# Swaps in a minibinder against pea ribosomal protein eL14

The target is eL14, a protein of the large ribosomal subunit of pea (Pisum sativum).

Target sequence: MPFKRFVEIGRVALINYGKDYGRLVVIVDVIDQTRALVDAPDMERSPINFKRLSLTDLKIDIKRVPKKKDLIKALEAADVKNKWAKSSWGRKLIVKKTRAALNDFDRFKIMLAKIKRAAGVRQELAKLKKTAA

The binder is an 81-residue minibinder that starts as: SMKERVKELIEELKRLARELEAELKARLGSSAVRMIVYYKDGDEPRPLRLVVRFSSYEEAYRLLEMYADAMRETIEDIRNQ

Here is the predicted structure of the unmutated complex.
């Protein structure tokens, strides 16, 4: 049902390219045929090309170009964060992000273990050299 | 605020990284092992780069604290060898 998700004021979308990849934003204005003005609580309101947005089923009731405080209130009133976390799409992305973060940390721990082992081996070699002399 | 707490923890991570490198230099006789942890938060300066994608500063704090704890443990283990 592609006509369920429209570019409109209050539509929640996911950024699908660039430095803000994976961030949920709200369309607060339509600038022209190719660009929307998007905003979220933890970012600066900015223009973005529609091609860089993936529309969600979530929508909030806001006026065009609302004040940041009003946007935050509307997002909280609509419970967008929890609705996204419970959605199939939101759950899959959250799991993917969590697994990537754990994999990065596991690689870091393996690096630390190798460093500890190298330091220990070098210390043992130094002890052996002293006793051989 | 949580944003400020995250920034404080980033500074602690930088300090711990320098401390670990110093311990390794003392034990291995050179800087043959160099630890580089990257952090990116929008427009923040990047003397320490750790790529963390987060939806809130609470999430960022928990993730960064895991890294700091692992670093502290490693430093202590090396010191006790």
């Amino acid at each position: 049902m592609p006509f369920k998700r429209f570019v409109e004021i209050g539509r929640v979308a996911l950024i699908n390219y660039g430095k803000d990849y994976g961030r949920l934003v709200v369309i607060v204005d339509v600038i022209d045929q190719t660009r929307a003005l998007v905003d979220a609580p933890d970012m600066e309101r900015s223009p973005i090309n529609f091609k860089r947005l993936s529309l969600t089923d979530l929508k909030i009731d806001i006026k065009r170009v609302p004040k940041k405080k009003d946007l935050i209130k509307a997002l909280e009133a609509a419970d967008v964060k929890n609705k996204w976390a419970k959605s199939s799409w939101g759950r899959k992305l959250i799991v993917k992000k969590t697994r990537a973060a754990l994999n990065d940390f596991d690689r870091f721990k393996i690096m630390l273990a190798k460093i500890k082992r190298a330091a220990g081996v070098r210390q043992e070699l130094a002890k052996l050299k002293k006793t051989a002399a | 605020s949580m944003k400020e707490r995250v920034k404080e923890l980033i500074e602690e991570l930088k300090r711990l990284a320098r401390e670990l490198e110093a311990e390794l230099k003392a034990r291995l006789g050179s800087s043959a092992v160099r630890m580089i942890v990257y952090y990116k938060d929008g427009d923040e300066p990047r003397p320490l780069r750790l790529v963390v994608r987060f939806s809130s500063y609470e999430e960022a704090y928990r993730l960064l604290e895991m890294y700091a704890d692992a670093m502290r443990e490693t430093i202590e283990d090396i010191r006790n060898q």

The site lies mostly on a helical stretch of the target from Lys97 to Gln123, where hydrophobic Phe105, Phe108, Met111, Leu112 and Ile115 sit among lysines and arginines. It also takes in target residues Lys19 to Arg23 and the loop at Pro41 and Asp42. Every structure and outcome here comes from computer prediction, with nothing measured at the bench. Each variant is compared with the working design, the best one so far.

1. M66R, in the binder's second helix, leaves the ranking about level. The starting design has no reliable placement on the target, and exchanging a hydrophobic side chain for a positive one does not supply it, so there are no contacts to compare.

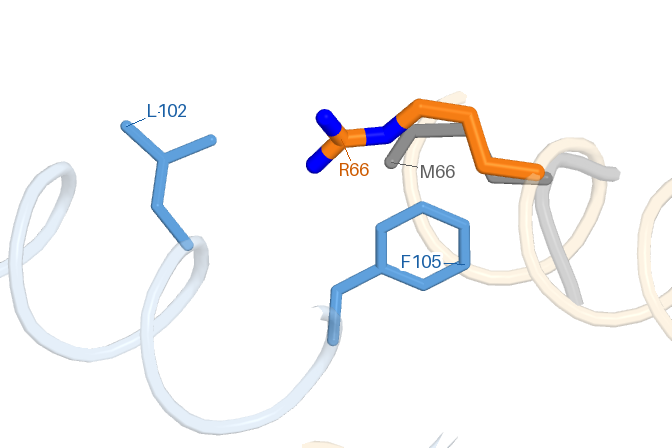
M66R beside target Leu102 and Phe105, with the old side chain in gray, the new one in orange and target residues in blue. Only one of the repeated predictions is pictured each time, with dashes for its possible hydrogen bonds; the text goes by what most predictions agree on, which may be fewer bonds.

2. L63A and Y67F, both in the second helix, come out behind in the prediction. One shortens a leucine and the other removes a ring's hydroxyl. The docking remains uncertain, so neither can be tied to a lost contact.

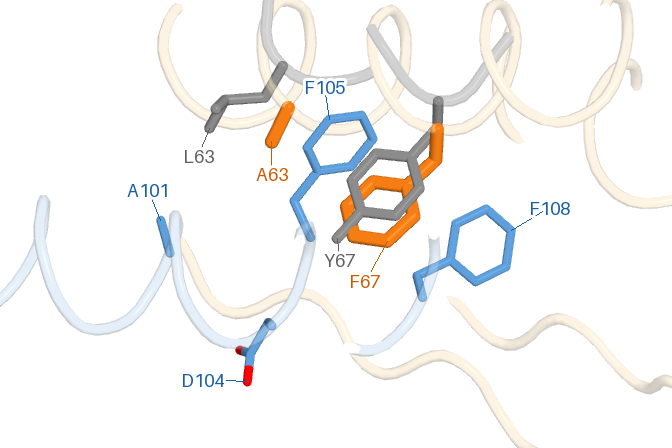
Y67F and L63A with target Ala101, Asp104, Phe105 and Phe108.

3. R5K in the first helix and R53N in the third strand make little difference to predicted affinity. The first keeps a positive charge and the second removes one, and the binder still finds no definite position.

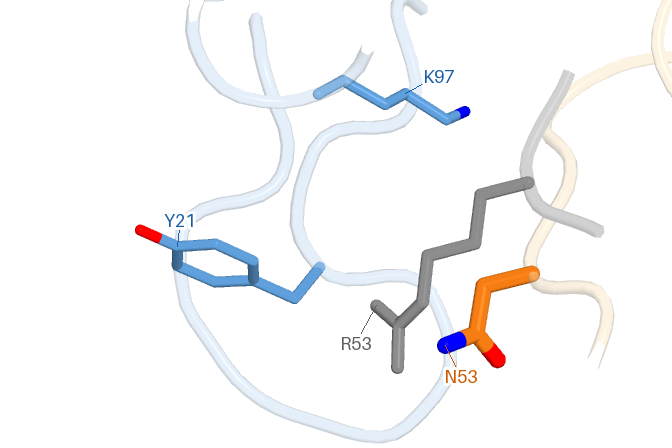
R53N with target Tyr21 and Lys97.

4. T74W, in the second helix, ranks worse. A bulky indole may be hard to accommodate where threonine stood, though the modelled complex is too uncertain to show this.

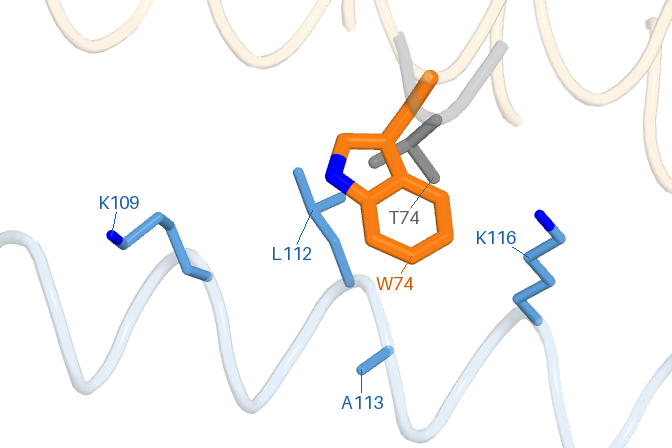
T74W with target Lys109, Leu112, Ala113 and Lys116.

5. With L24V in the first strand and R53F in the third, the modelled interaction is essentially unchanged. Shortening one side chain and making another aromatic leaves the binding mode unresolved.

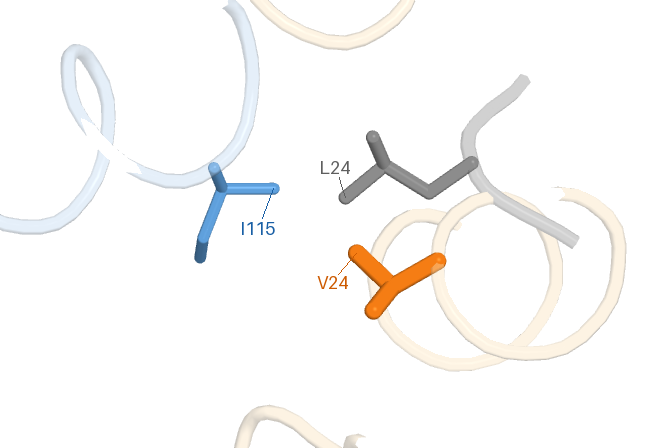
L24V with target Ile115.

6. M66I and Y67L, neighbours in the second helix, lower the predicted affinity. Both positions stay hydrophobic, but their shapes change and an aromatic ring goes. No trustworthy contacts are available to explain the drop.

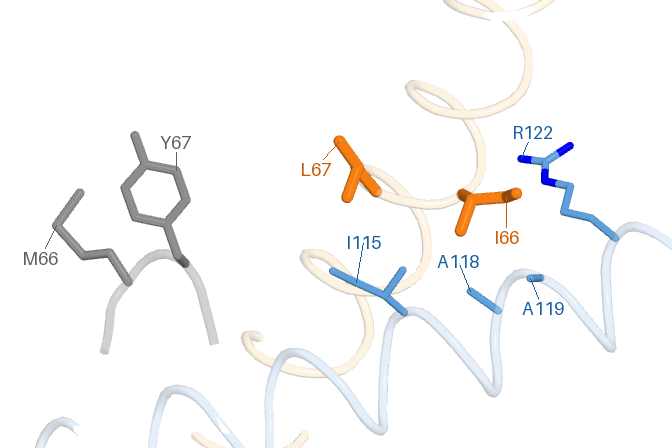
M66I and Y67L with target Ile115, Ala118, Ala119 and Arg122, the old binder overlaid on the new pose.

7. G29E, S56N and Q81L in loops, combined with I78S in the second helix, are expected to hurt. Serine in place of isoleucine removes hydrophobic surface, but with four swaps and no settled placement, the cause stays open.

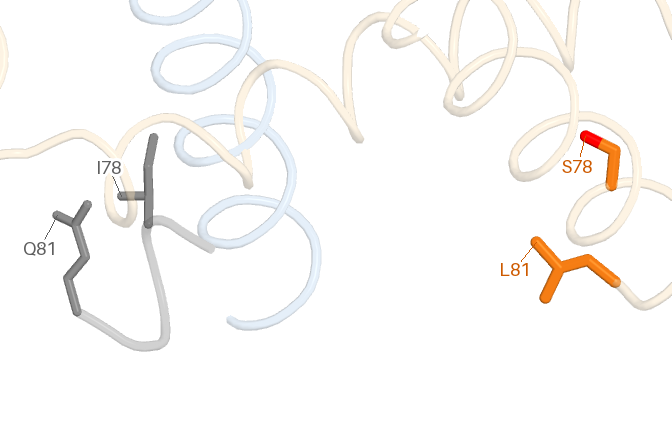
Q81L and I78S, the old binder overlaid on the new pose, with no target residue near enough to draw.

8. K25E in the first strand, K40P and S55D in loops, and L63K in the second helix rank about even with the working design. Charges are redistributed and a loop gains a rigid proline, yet the docking stays ambiguous. A level result for a group can hide individual effects that cancel.

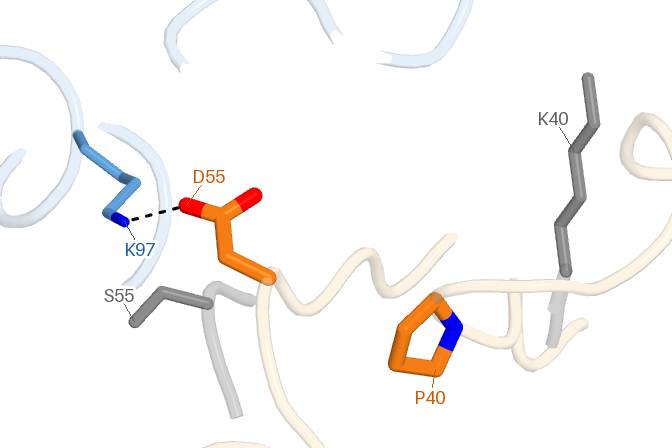
S55D and K40P with target Lys97, the old binder overlaid on the new pose.

9. V33M in the second strand and Y67I in the second helix weaken the modelled interaction. Isoleucine lacks tyrosine's ring and hydroxyl, which might matter, but there is no dependable interface against which to check that idea.

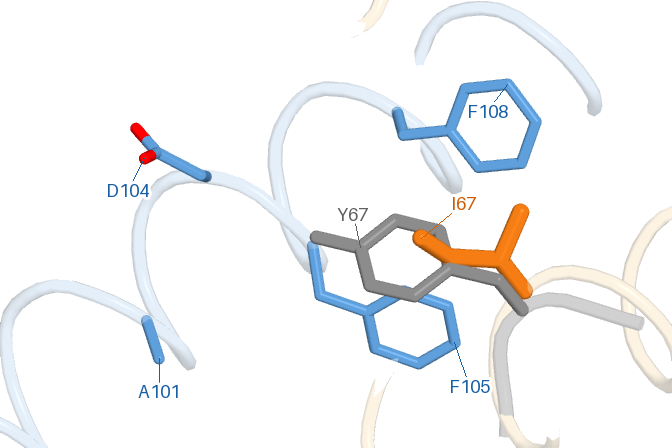
Y67I with target Ala101, Asp104, Phe105 and Phe108.

10. The variant with R53T in the third strand, Y67R and I78D in the second helix, and Q81W at the chain's end comes out behind in the prediction. Charging two largely hydrophobic helix positions could be costly, although the uncertain placement leaves this a guess.

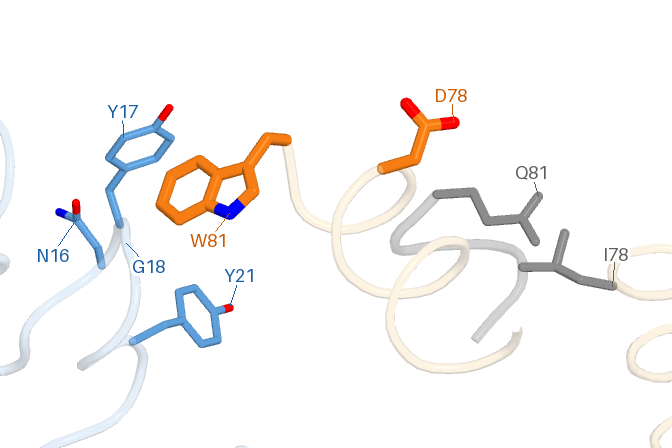
Q81W and I78D with target Asn16, Tyr17, Gly18 and Tyr21, the old binder overlaid on the new pose.

11. R27D in the first strand, F54W in a loop, and Y67N and T74W in the second helix rank worse. T74W also fared worse alone and may contribute here, but again no reliable contacts can be read. The starting sequence is still the working design.

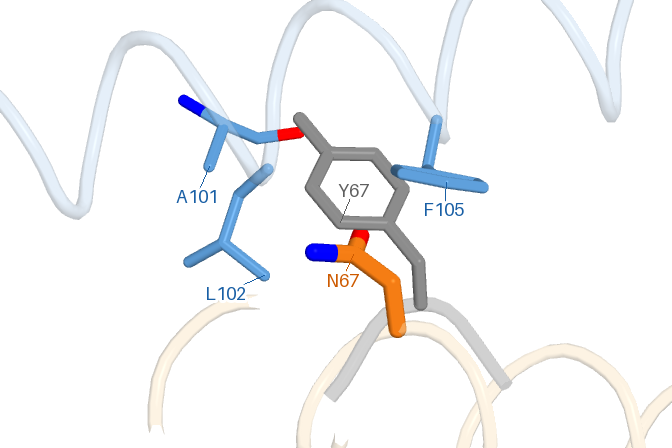
Y67N with target Ala101, Leu102 and Phe105, the old binder overlaid on the new pose.

12. S55D, this time alone, comes out ahead in the prediction. The binder now takes a well-defined position, in which the new loop aspartate forms a salt bridge with target Lys97. Serine cannot offer that charge pairing, which plausibly helps anchor the binder on this basic surface. The same swap brought no gain in variant 8, suggesting that its companions there offset it. S55D enters the working design.

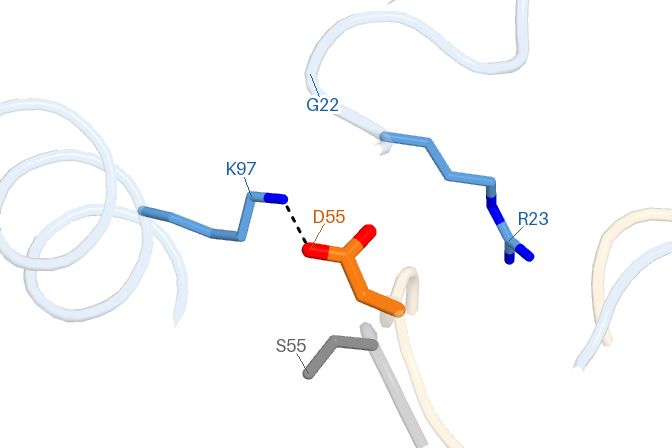
S55D with target Gly22, Arg23 and Lys97.

13. M66R, on this new background, gives lower predicted affinity. Binder Met66 rests against target Phe105, a natural pairing of a flexible nonpolar chain with an aromatic ring, and with arginine the whole placement becomes uncertain again. The swap may have been neutral in variant 1 because there was no settled interface to lose.

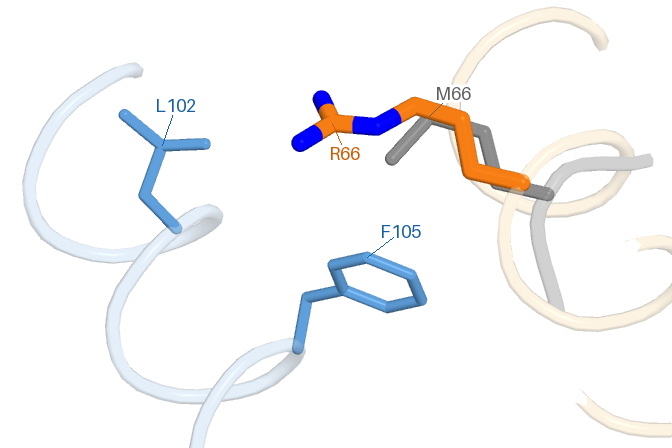
M66R with target Leu102 and Phe105.

14. Pairing the loop swap K40R with M66R also weakens the modelled interaction. Binder Lys40 lies close to target Arg23, and arginine would do nothing to relieve that meeting of positive charges. The defined docking disappears, as it does with M66R alone.

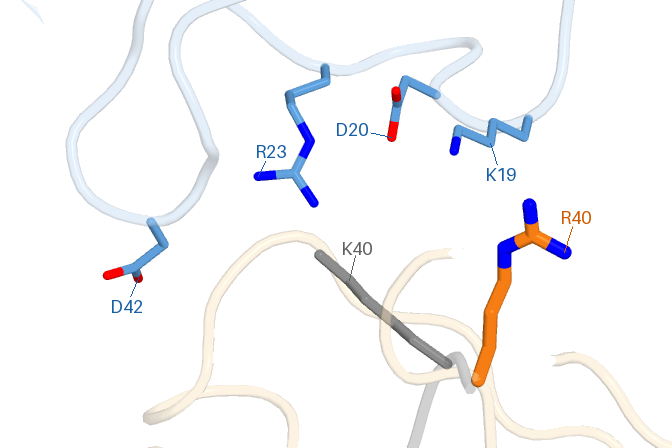
K40R with target Lys19, Asp20, Arg23 and Asp42.

15. E23R in the first strand and M71L in the second helix, together with K40R and M66R, rank slightly better. Binder Arg66 keeps the contact with target Phe105, and Leu71 takes over methionine's contact with target Phe108. Binder Arg40 remains near the like-charged target Arg23, while the binder's own position 23 has no consistent partner before or after. Elsewhere, hydrogen bonds appear from binder Arg27 to the backbone of target Ala119, and from the backbone of binder Gln81 to target Lys127. Comparison with variant 14 implies that E23R, M71L or both compensate for the other pair, perhaps through leucine's fit against the ring. All four swaps are carried forward.

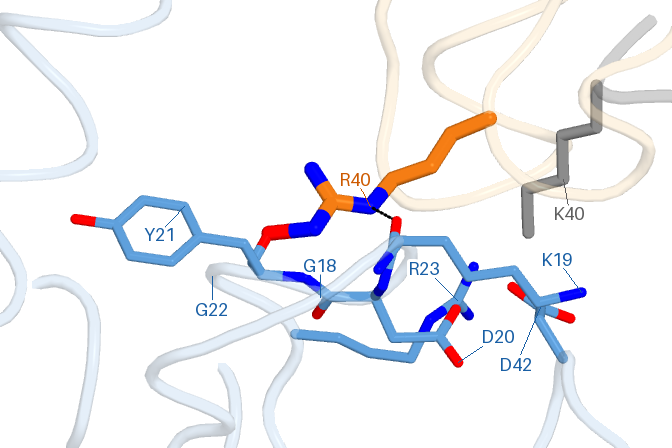
K40R with target Gly18 through Arg23 and Asp42.

16. K25E in the first strand and Y39A in a loop make the modelled interaction far stronger. Binder Tyr39 had no lasting contact, whereas Ala39 sits against target Ile115, and the binder shifts on the target. Binder Leu20 replaces Leu24 against that same isoleucine, and binder Ser30 gains hydrogen bonds to target Asp20 and Arg23. Binder Arg27 gives up its contacts with target Ala119 and Gln123. The small alanine may allow a close approach that tyrosine obstructed. Position 25 makes no steady contact in either form, but its charge reversal could suit the basic target, so the credit cannot be divided. Both swaps join the working design.

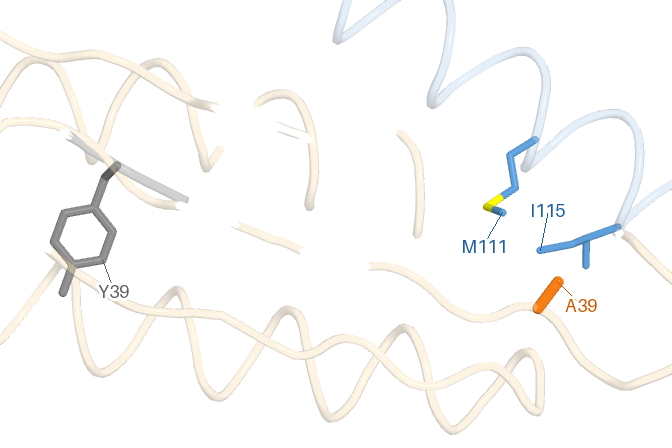
Y39A with target Met111 and Ile115, the old binder overlaid on the new pose.

17. With L50H in the third strand and Y57G in the second helix, predicted affinity is far lower. Binder Leu50 lies against target Asp104 and Phe108. Histidine retains both and also reaches target Arg107, but its polar ring probably suits the phenylalanine less well. Gly57 loses the packing and backbone hydrogen bond that tyrosine made with target Asp42, and glycine may also loosen the helix. Binder Ser30 loses its hydrogen bonds to target Asp20 and Arg23, and binder Ser31 its bond to that aspartate. A new one from binder Tyr67 to target Asp104 evidently does not make up the difference, and the pair is dropped.

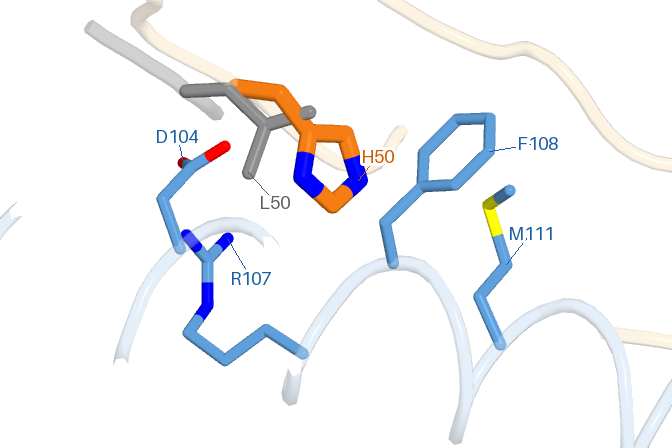
L50H with target Asp104, Arg107, Phe108 and Met111.

18. R40K, restoring the original loop residue, ranks about the same. In the shifted pose, binder Arg40 touches target Arg122 despite their like charges, and lysine stays nearby without that packing. Binder Glu21 gains a salt bridge to target Arg122, while binder Ala39 and Asp43 lose contact with target Ile115, and Asp43 also with target Ala118. These changes seem to balance, and the working design keeps Arg40.

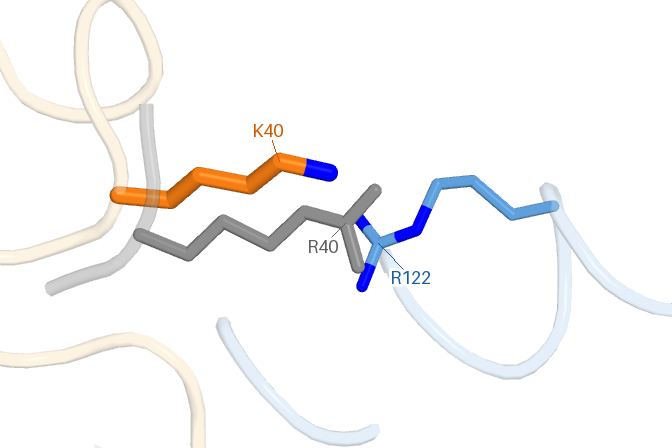
R40K with target Arg122.

The best design overall is variant 16, which carries E23R, K25E, Y39A, K40R, S55D, M66R and M71L. It ranks far better than the start, and its interface is predicted with confidence.

Final sequence: SMKERVKELIEELKRLARELEARLEARLGSSAVRMIVYARDGDEPRPLRLVVRFDSYEEAYRLLERYADALRETIEDIRNQ

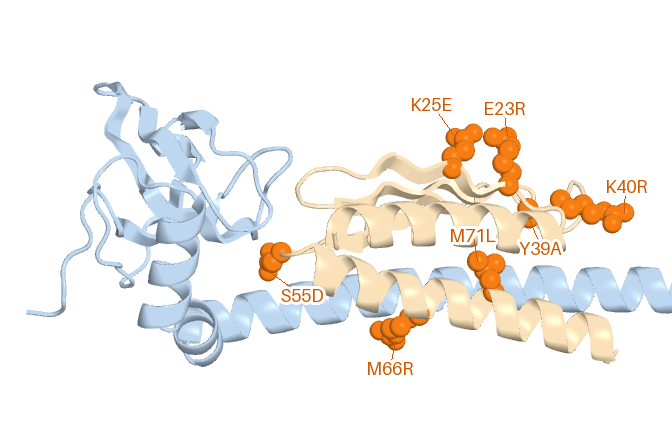
The whole final complex, with the target in pale blue, the binder in pale orange and side chains that differ from the start as orange spheres.

The predictions favor a binder that covers the target's hydrophobic helical face with nonpolar side chains. Binder Val37, Leu48, Leu50, Tyr67, Ala70 and Leu71 gather around target Phe108, with Tyr67 and Ala70 also meeting target Phe105. Binder Leu20 and Ala39 cover target Ile115. The largest predicted gain comes with a small residue at binder position 39 and an acidic one at 25, which were introduced together.

Around that core, the predictions favor acidic groups facing the target's positive charges. Binder Asp55 has the clearest support, as the only swap to help on its own, and in the final model it pairs with target Lys97 and Arg23. Binder Asp43, Glu44, Glu59 and Asp77 pair with target Arg122, Lys114, Lys97 and Lys116, respectively. Small polar serines at binder positions 30 and 31 supply hydrogen bonds around target Asp20, while position 40 accepts lysine or arginine about equally.

The predictions disfavor histidine at binder position 50 combined with glycine at 57, and arginine at 66 appears in an improvement only alongside E23R and M71L. Tryptophan at 74 and replacements of Tyr67 are also best avoided, on weaker evidence: those variants all rank worse, but none has a reliable pose, and Tyr67 is never changed alone.